# Mutating a minibinder against VraR

The target is the response regulator protein VraR, from Actinomycetes.

Target sequence: MSAEASLAAGARTRPELLEGLTEREVEVLARVAVGEANAEIGVSLHLSTATARTYVSRLLHKLGARDRSQLVILDYESGLVSPGGAEPS

Starting binder: MSAAERAARRARRRLRIFVEDSDDPSPALRRAVEHVERVDPRVIYAAARPESPEGRRAGAEFMRGARERFRDGFPPTPDQLHYLLFGPQ

In silico complex, binder last:
Amino acid sequence: MSAEASLAAGARTRPELLEGLTEREVEVLARVAVGEANAEIGVSLHLSTATARTYVSRLLHKLGARDRSQLVILDYESGLVSPGGAEPS
Amino acid sequence: MSAAERAARRARRRLRIFVEDSDDPSPALRRAVEHVERVDPRVIYAAARPESPEGRRAGAEFMRGARERFRDGFPPTPDQLHYLLFGPQ
Repeated sequence: MSAEASLAAGARTRPELLEGLTEREVEVLARVAVGEANAEIGVSLHLSTATARTYVSRLLHKLGARDRSQLVILDYESGLVSPGGAEPS
Repeated sequence: MSAAERAARRARRRLRIFVEDSDDPSPALRRAVEHVERVDPRVIYAAARPESPEGRRAGAEFMRGARERFRDGFPPTPDQLHYLLFGPQ
């Protein structure tokens, strides 16, 4: 992100918001943002539902988010999931 | 099922998952779920796709009401709320 883009365009994506997350945590955050429940995250990432729930809980604590809605907002602000991502309908 | 009914179902499901799969969902998020569940699907559709002036007004009023449910937390901006309700496209 360039300083000019930040000043001229206002809010842009802020990938630095995800600093400190492991690669697996980033994958879980992306699944949360697309609306997957813990069981669905488990299927997508080859985790048990309980393990997926644990990852979501860790994201909440690590990112200071109160609930899943704030994780989704952090995804939006960071640019992790691109608009028009290939989600089947 | 109409496009409006599908859009409402998707938005309601997203928010419901954010509540049900969280250990301690915020009261603001719970109020937002209740708001979205009571609104005419055509209004939700207009909020998701503000393509006409008539739809834009009804959709904007719905979004304002939904955002107001977050008043005592960190209320999302209109763009953040749109992403929260409707996700990546």

All structures and outcomes here are computational predictions, judged at the binding interface rather than measured.

## Step 1: D23->V and P25->A

In a binder loop, D23 forms a salt bridge with target R53, and P25 grazes target D67. Do D23->V and P25->A tighten or loosen predicted binding?

Seemingly neither, so the starting design remains the baseline, the best so far on which each step builds. V23 has no stable contact, and A25 grazes target R66 and D67. Binder D21 trades its contacts with target A37 and N38 for a salt bridge to R68, which may offset the losses.

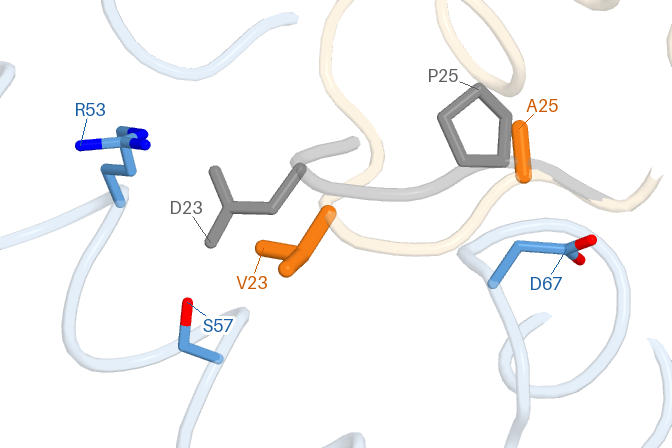
D23->V and P25->A, with old side chains gray, new ones orange, and target R53, S57 and D67 blue. These views use one predicted model apiece and draw its polar contacts as dashes; the discussion ignores those that don't recur across predictions.

## Step 2: F18->A and D79->I

Binder F18, in helix 1, rests against target R68 and V72, while D79, in helix 5, meets target Y76. Is binding lost with F18->A and D79->I?

Yes, predicted binding declines sharply, and both are dropped. No reliable bound arrangement emerges. Removing the ring may leave a cavity, but either mutation could be responsible.

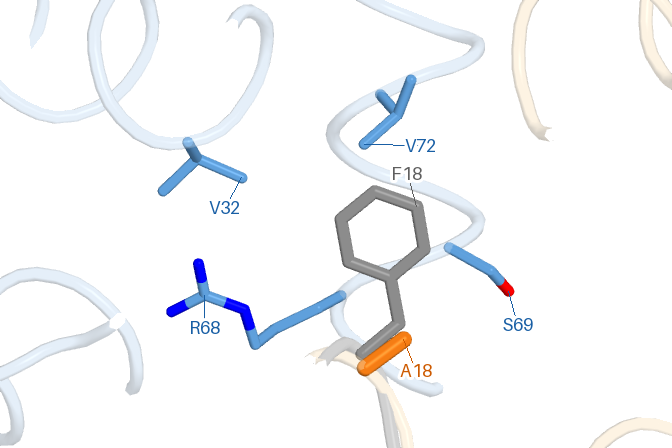
F18->A beside target V32, R68, S69 and V72.

## Step 3: S22->D and D24->P

Binder loop residue S22 brushes target D67 and R68, and nearby D24 brushes target R66. Do S22->D and D24->P make a better binder?

No, a worse one is predicted, and the baseline stands. Binder D22 and D21 gain salt bridges to target R53 and R68 respectively, while P24 makes only faint contact. These contacts do not explain the decline, though proline might strain the loop.

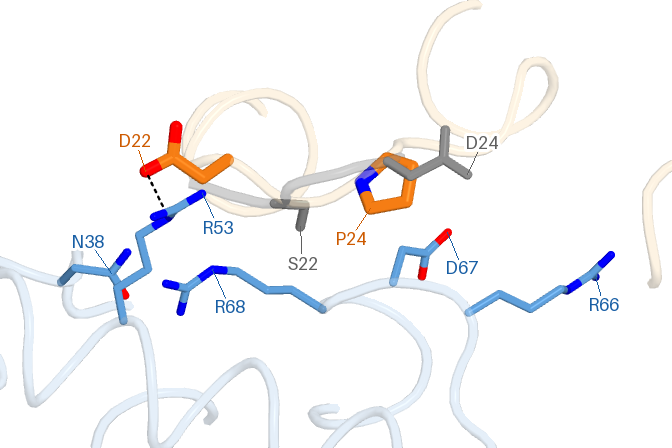
S22->D and D24->P near target R53, R66, D67 and R68.

## Step 4: L29->S

L29, in binder helix 2, lies against target D67 and S69. Does L29->S leave binding better or worse than the baseline?

Worse, as modelled, so leucine stays. Serine hardly reaches either partner, and binder D21 loses packing against target N38 while gaining a salt bridge to R68. Leucine's bulk probably fills space that serine leaves empty.

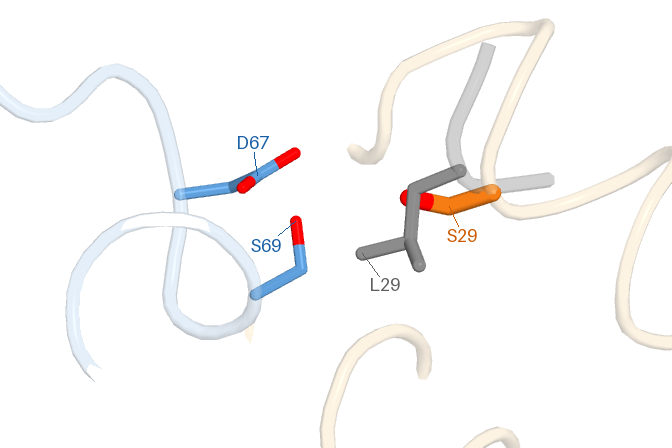
L29->S beside target D67 and S69.

## Step 5: Y83->V

Y83, in binder helix 5, nestles among target V72, D75 and Y76 and hydrogen-bonds to D75. With Y83->V, is predicted binding tightened or loosened?

Greatly loosened, by the look of it, and valine is discarded. The binder can no longer be placed with confidence. A short, branched side chain presumably replaces neither the ring's broad surface nor its hydroxyl.

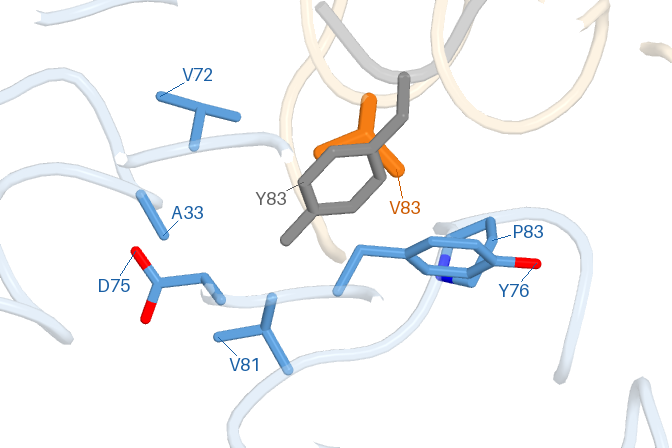
Y83->V near target V72, D75 and Y76.

## Step 6: D23->F and F74->S

Binder D23 pairs with target R53, while F74, in another binder loop, skims target Q70. Is binding lost with D23->F and F74->S?

No, it is predicted to be roughly preserved, and the baseline is unchanged. Neither new residue holds a contact, and binder D21 again gains a salt bridge to target R68. As in step 1, the D23 salt bridge looks dispensable.

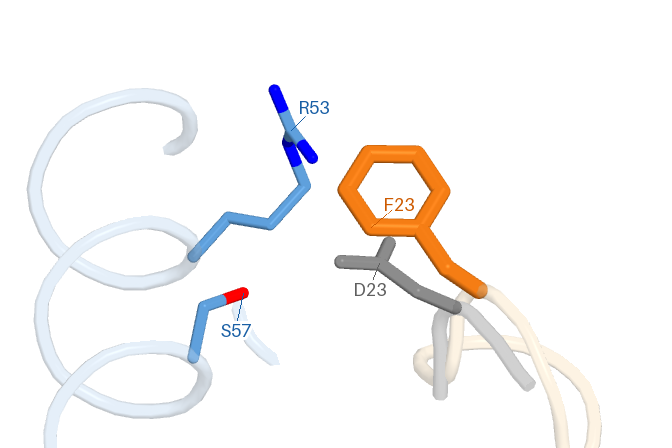
D23->F near target R53 and S57.

## Step 7: P27->L and P76->L

P27, in binder helix 2, lightly touches target R66, and binder loop residue P76 just reaches target I73. Do P27->L and P76->L improve the binder?

No, the prediction is far worse, and the pair is rejected. There is no dependable complex to inspect. Proline restricts the backbone, so losing one may disturb the binder's shape even where direct contact is slight.

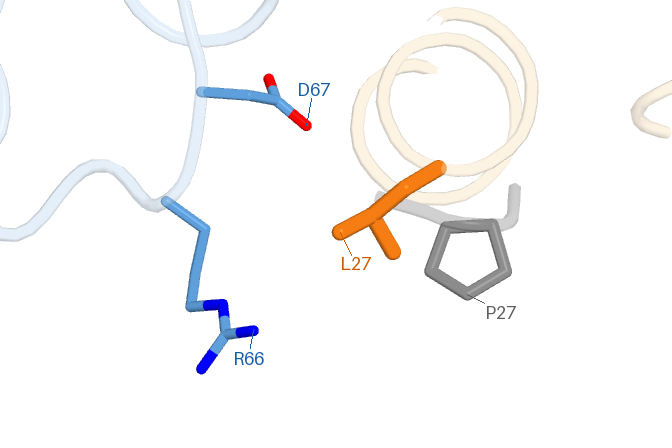
P27->L near target R66 and D67.

## Step 8: D79->I and Y83->R

In binder helix 5, D79 and Y83 both touch target Y76, and Y83 also engages target V72 and D75. Is binding better or worse after D79->I and Y83->R?

Much worse in the prediction, with no convincing placement, so neither is kept. Arginine could in principle pair with target D75, but may be a poor substitute for a flat ring. The effect of D79->I cannot be separated out.

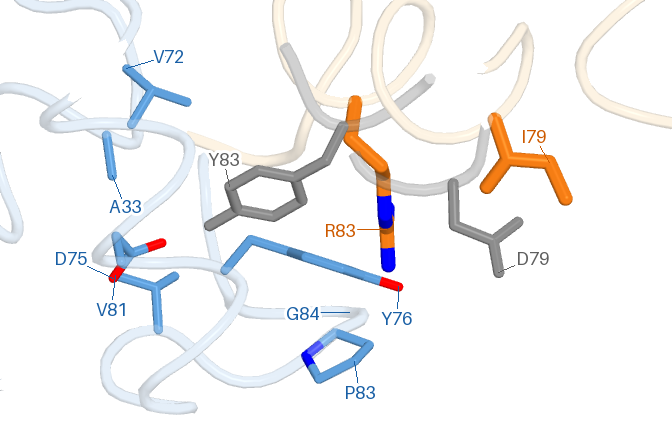
Y83->R and D79->I laid onto the baseline's pose, near target V72, D75 and Y76.

## Step 9: Y83->K

Y83->K alone puts a flexible, positive side chain where the binder's ring meets target V72, D75 and Y76. Does the modelled grip tighten or loosen?

It appears to loosen drastically, and tyrosine stays. The bound position is again uncertain. A charge complementary to target D75 seems unable to replace tyrosine's packing and hydrogen bond.

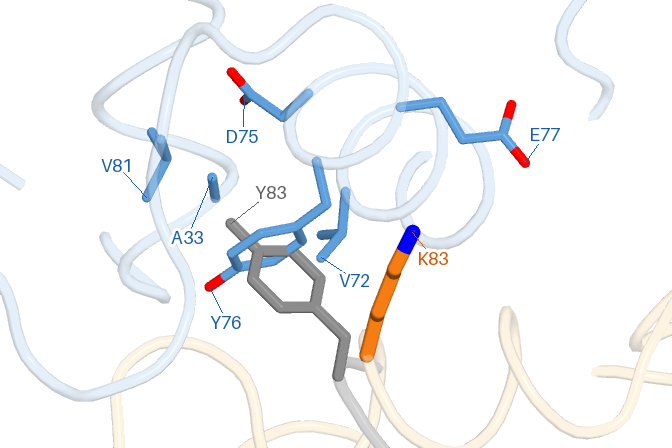
Y83->K near target V72, D75, Y76 and E77.

## Step 10: R14->L and L84->F

R14, in binder helix 1, hydrogen-bonds to the backbone of target A33, and L84, in helix 5, sits against target S69 and V72. Do R14->L and L84->F cost any binding?

Yes, computed binding falls steeply, and both are dropped. No trustworthy complex is found. Leucine's side chain cannot make that hydrogen bond, and phenylalanine may crowd its site; either could explain the loss.

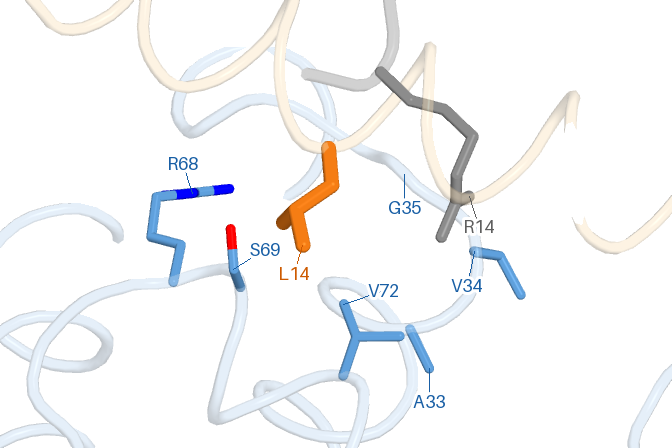
R14->L near target A33, V34 and G35.

## Step 11: P76->I and L84->Q

Binder P76 grazes target I73 from its loop, while binder L84 covers target S69 and V72. Is this a better binder with P76->I and L84->Q?

No, it is expected to be far worse, so the baseline holds. I76 still only grazes target I73. Q84 contacts target S69, V72 and I73 and hydrogen-bonds to the S69 backbone. Burying a polar amide against nonpolar side chains may cost more than that bond returns, though I76 could also contribute.

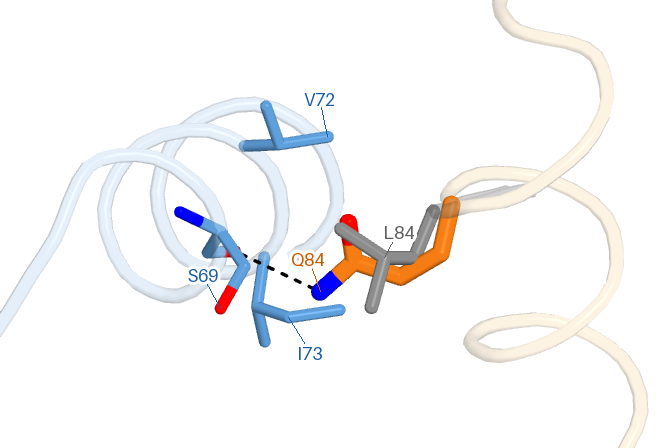
L84->Q beside target S69, V72 and I73.

## Step 12: F18->L and D21->E

In binder helix 1, F18 touches target R68 and V72. Binder D21 meets target A37, N38 and R68 and hydrogen-bonds to the N38 backbone. Do F18->L and D21->E leave binding better or worse?

Better, by prediction, and both enter the baseline. L18 fits against target R68 and S69. E21 keeps aspartate's contacts and adds a hydrogen bond to the target N38 side chain, plausibly through its longer reach. Elsewhere, binder R14, D24 and L84 gain contacts with target V34, R66 and I73 respectively. Neither mutation can be credited alone.

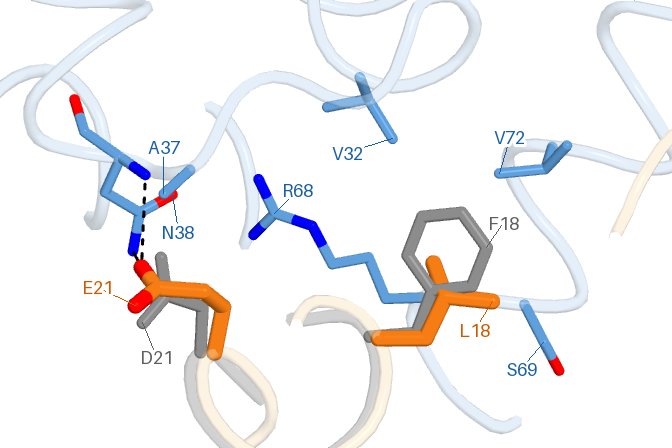
D21->E and F18->L among target A37, N38, R68, S69 and V72.

## Step 13: A66->L

A66, in binder helix 4, has no lasting contact with the target. With A66->L, is predicted binding tightened or loosened?

Tightened, by the look of it, and the mutation carries forward. L66 makes no stable target contact either, so contacts do not explain the gain. Leucine might steady the binder's own fold.

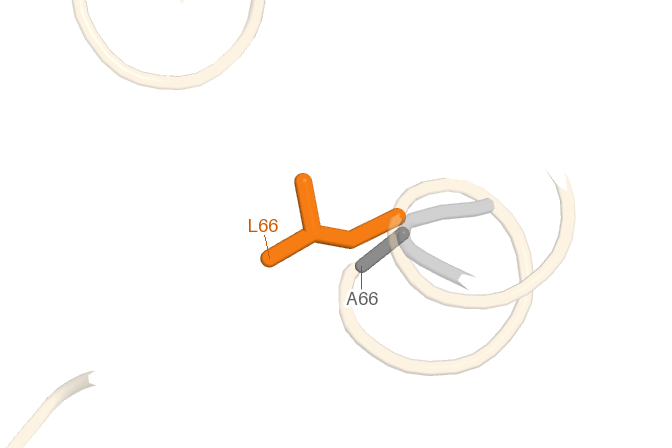
A66->L, with no target residue close enough to draw.

## Step 14: F74->Y and P76->L

In the current baseline, loop residue F74 has no consistent target contact, and P76 skims target I73. Is binding lost with F74->Y and P76->L?

No, a gain is predicted, and both join the baseline. Y74 settles against target Q70 and I73, and L76 also presses on I73, although binder R14 loses its hydrogen bond to the target V34 backbone. Covering the nonpolar I73 probably helps. This casts suspicion on P27->L in step 7, though the baseline differed then.

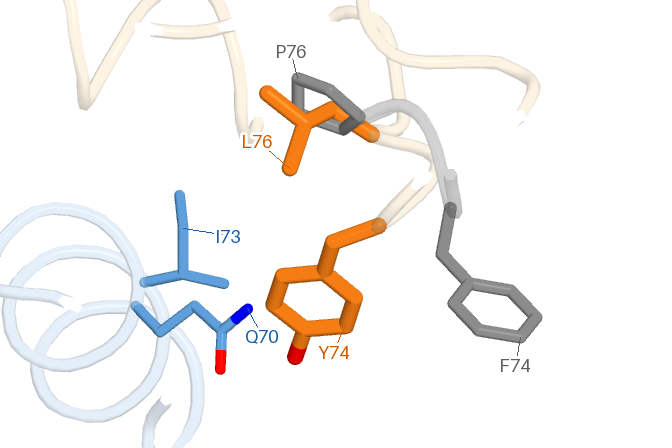
F74->Y and P76->L beside target Q70 and I73.

## Step 15: S22->Y and D79->P

Binder loop residue S22 now hydrogen-bonds to the backbone of target R68, and D79, in helix 5, leans on target Y76. Do S22->Y and D79->P make a better binder?

No, a far worse one as modelled, and neither is retained. Y22 reaches target L60, R66 and D67 and bonds to the R66 backbone, but binder D24 loses its salt bridge to R66 and S26 its packing there. P79 scarcely meets target Y76, and binder L84 leaves target I73. Tyrosine may displace the loop, proline may distort the helix, or both.

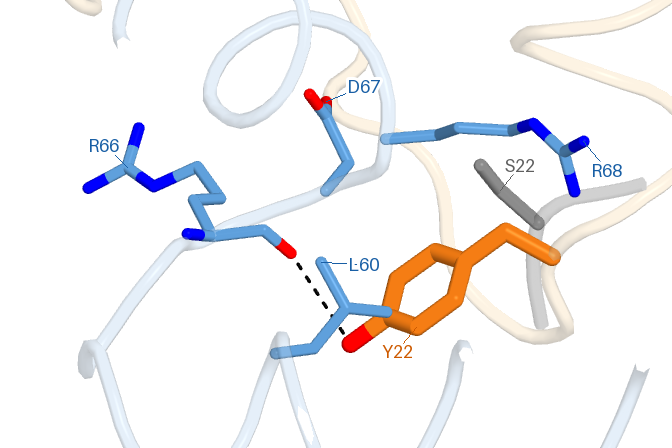
S22->Y near target L60, R66, D67 and R68.

## Step 16: Y83->P and L84->R

In binder helix 5, Y83 engages target V72, D75 and Y76, while L84 covers target S69, V72 and I73. Is binding better or worse than the baseline with Y83->P and L84->R?

Far worse, in the prediction, and both are discarded. No credible binding mode remains. Proline removes the ring and may break the helix, while arginine would bring charge onto a largely nonpolar patch.

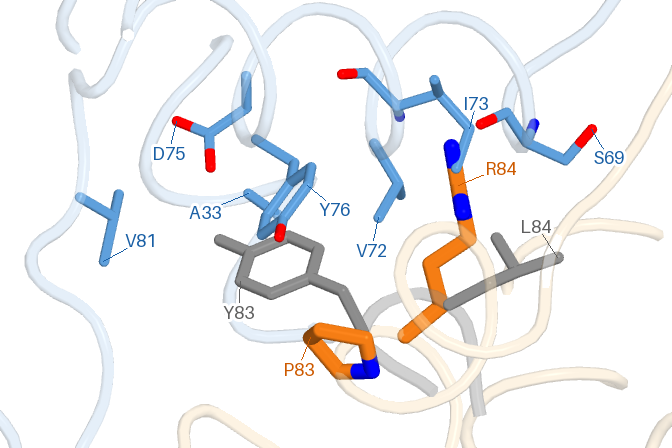
L84->R and Y83->P laid onto the baseline's pose, near target S69, V72, I73, D75 and Y76.

## Step 17: Q80->I

Q80, in binder helix 5, lies against target I73 and Y76 and hydrogen-bonds to target E77. Does Q80->I tighten or loosen predicted binding?

It seems to loosen it, so glutamine stays. I80 touches the same target residues but cannot form the hydrogen bond, probably leaving the charge of E77 less well satisfied.

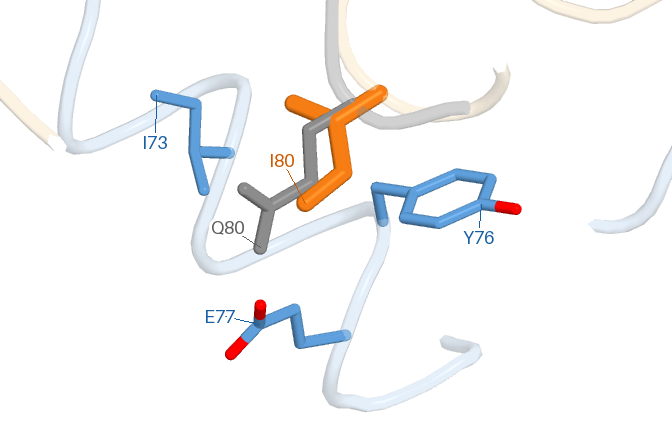
Q80->I beside target I73, Y76 and E77.

## The final design and what VraR wants

The best design comes from step 14 and carries F18->L, D21->E, A66->L, F74->Y and P76->L. It is predicted to bind far better than the start, with a confidently modelled interface.

Final binder: MSAAERAARRARRRLRILVEESDDPSPALRRAVEHVERVDPRVIYAAARPESPEGRRAGAEFMRGLRERFRDGYPLTPDQLHYLLFGPQ

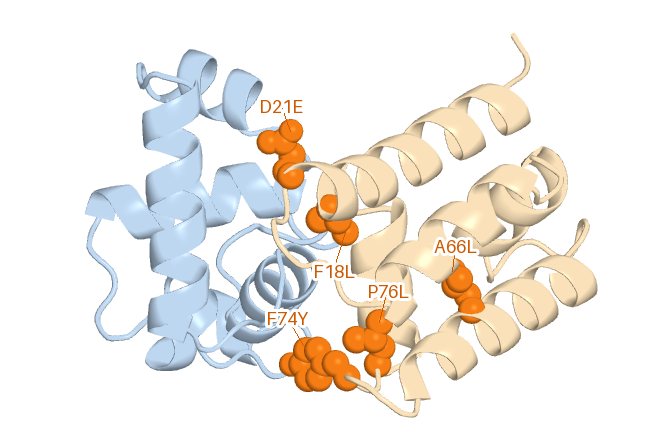
The final complex, with the target pale blue, the binder pale orange and side chains that differ from the start as orange spheres.

The predictions favor close packing over target V72, I73 and Y76, with hydrogen bonds to the acidic residues alongside. Binder Y83 is the clearest case, supplying both a ring and a bond to target D75, while Q80 bonds to target E77. Paired mutations suggest keeping leucine at binder position 84 and covering target I73 with Y74 and L76.

Elsewhere, the models favor binder L18 together with E21 around target N38, R68 and S69, and leucine over serine at position 29. Binder R13 and R14 keep polar links to target E40 and A33, while S22, D24 and S26 hold the target stretch from R66 to R68. Binder L66 helps without steady target contact, and position 23 appears tolerant.

The predictions argue against replacing Y83, shrinking L29 to serine or making Q80 nonpolar. Less certainly, since these mutations came in pairs, they disfavor alanine at binder position 18, polar or aromatic residues at 84, proline in helix 5, and replacing P27 or D79. An added salt bridge or hydrogen bond does not by itself ensure better predicted binding.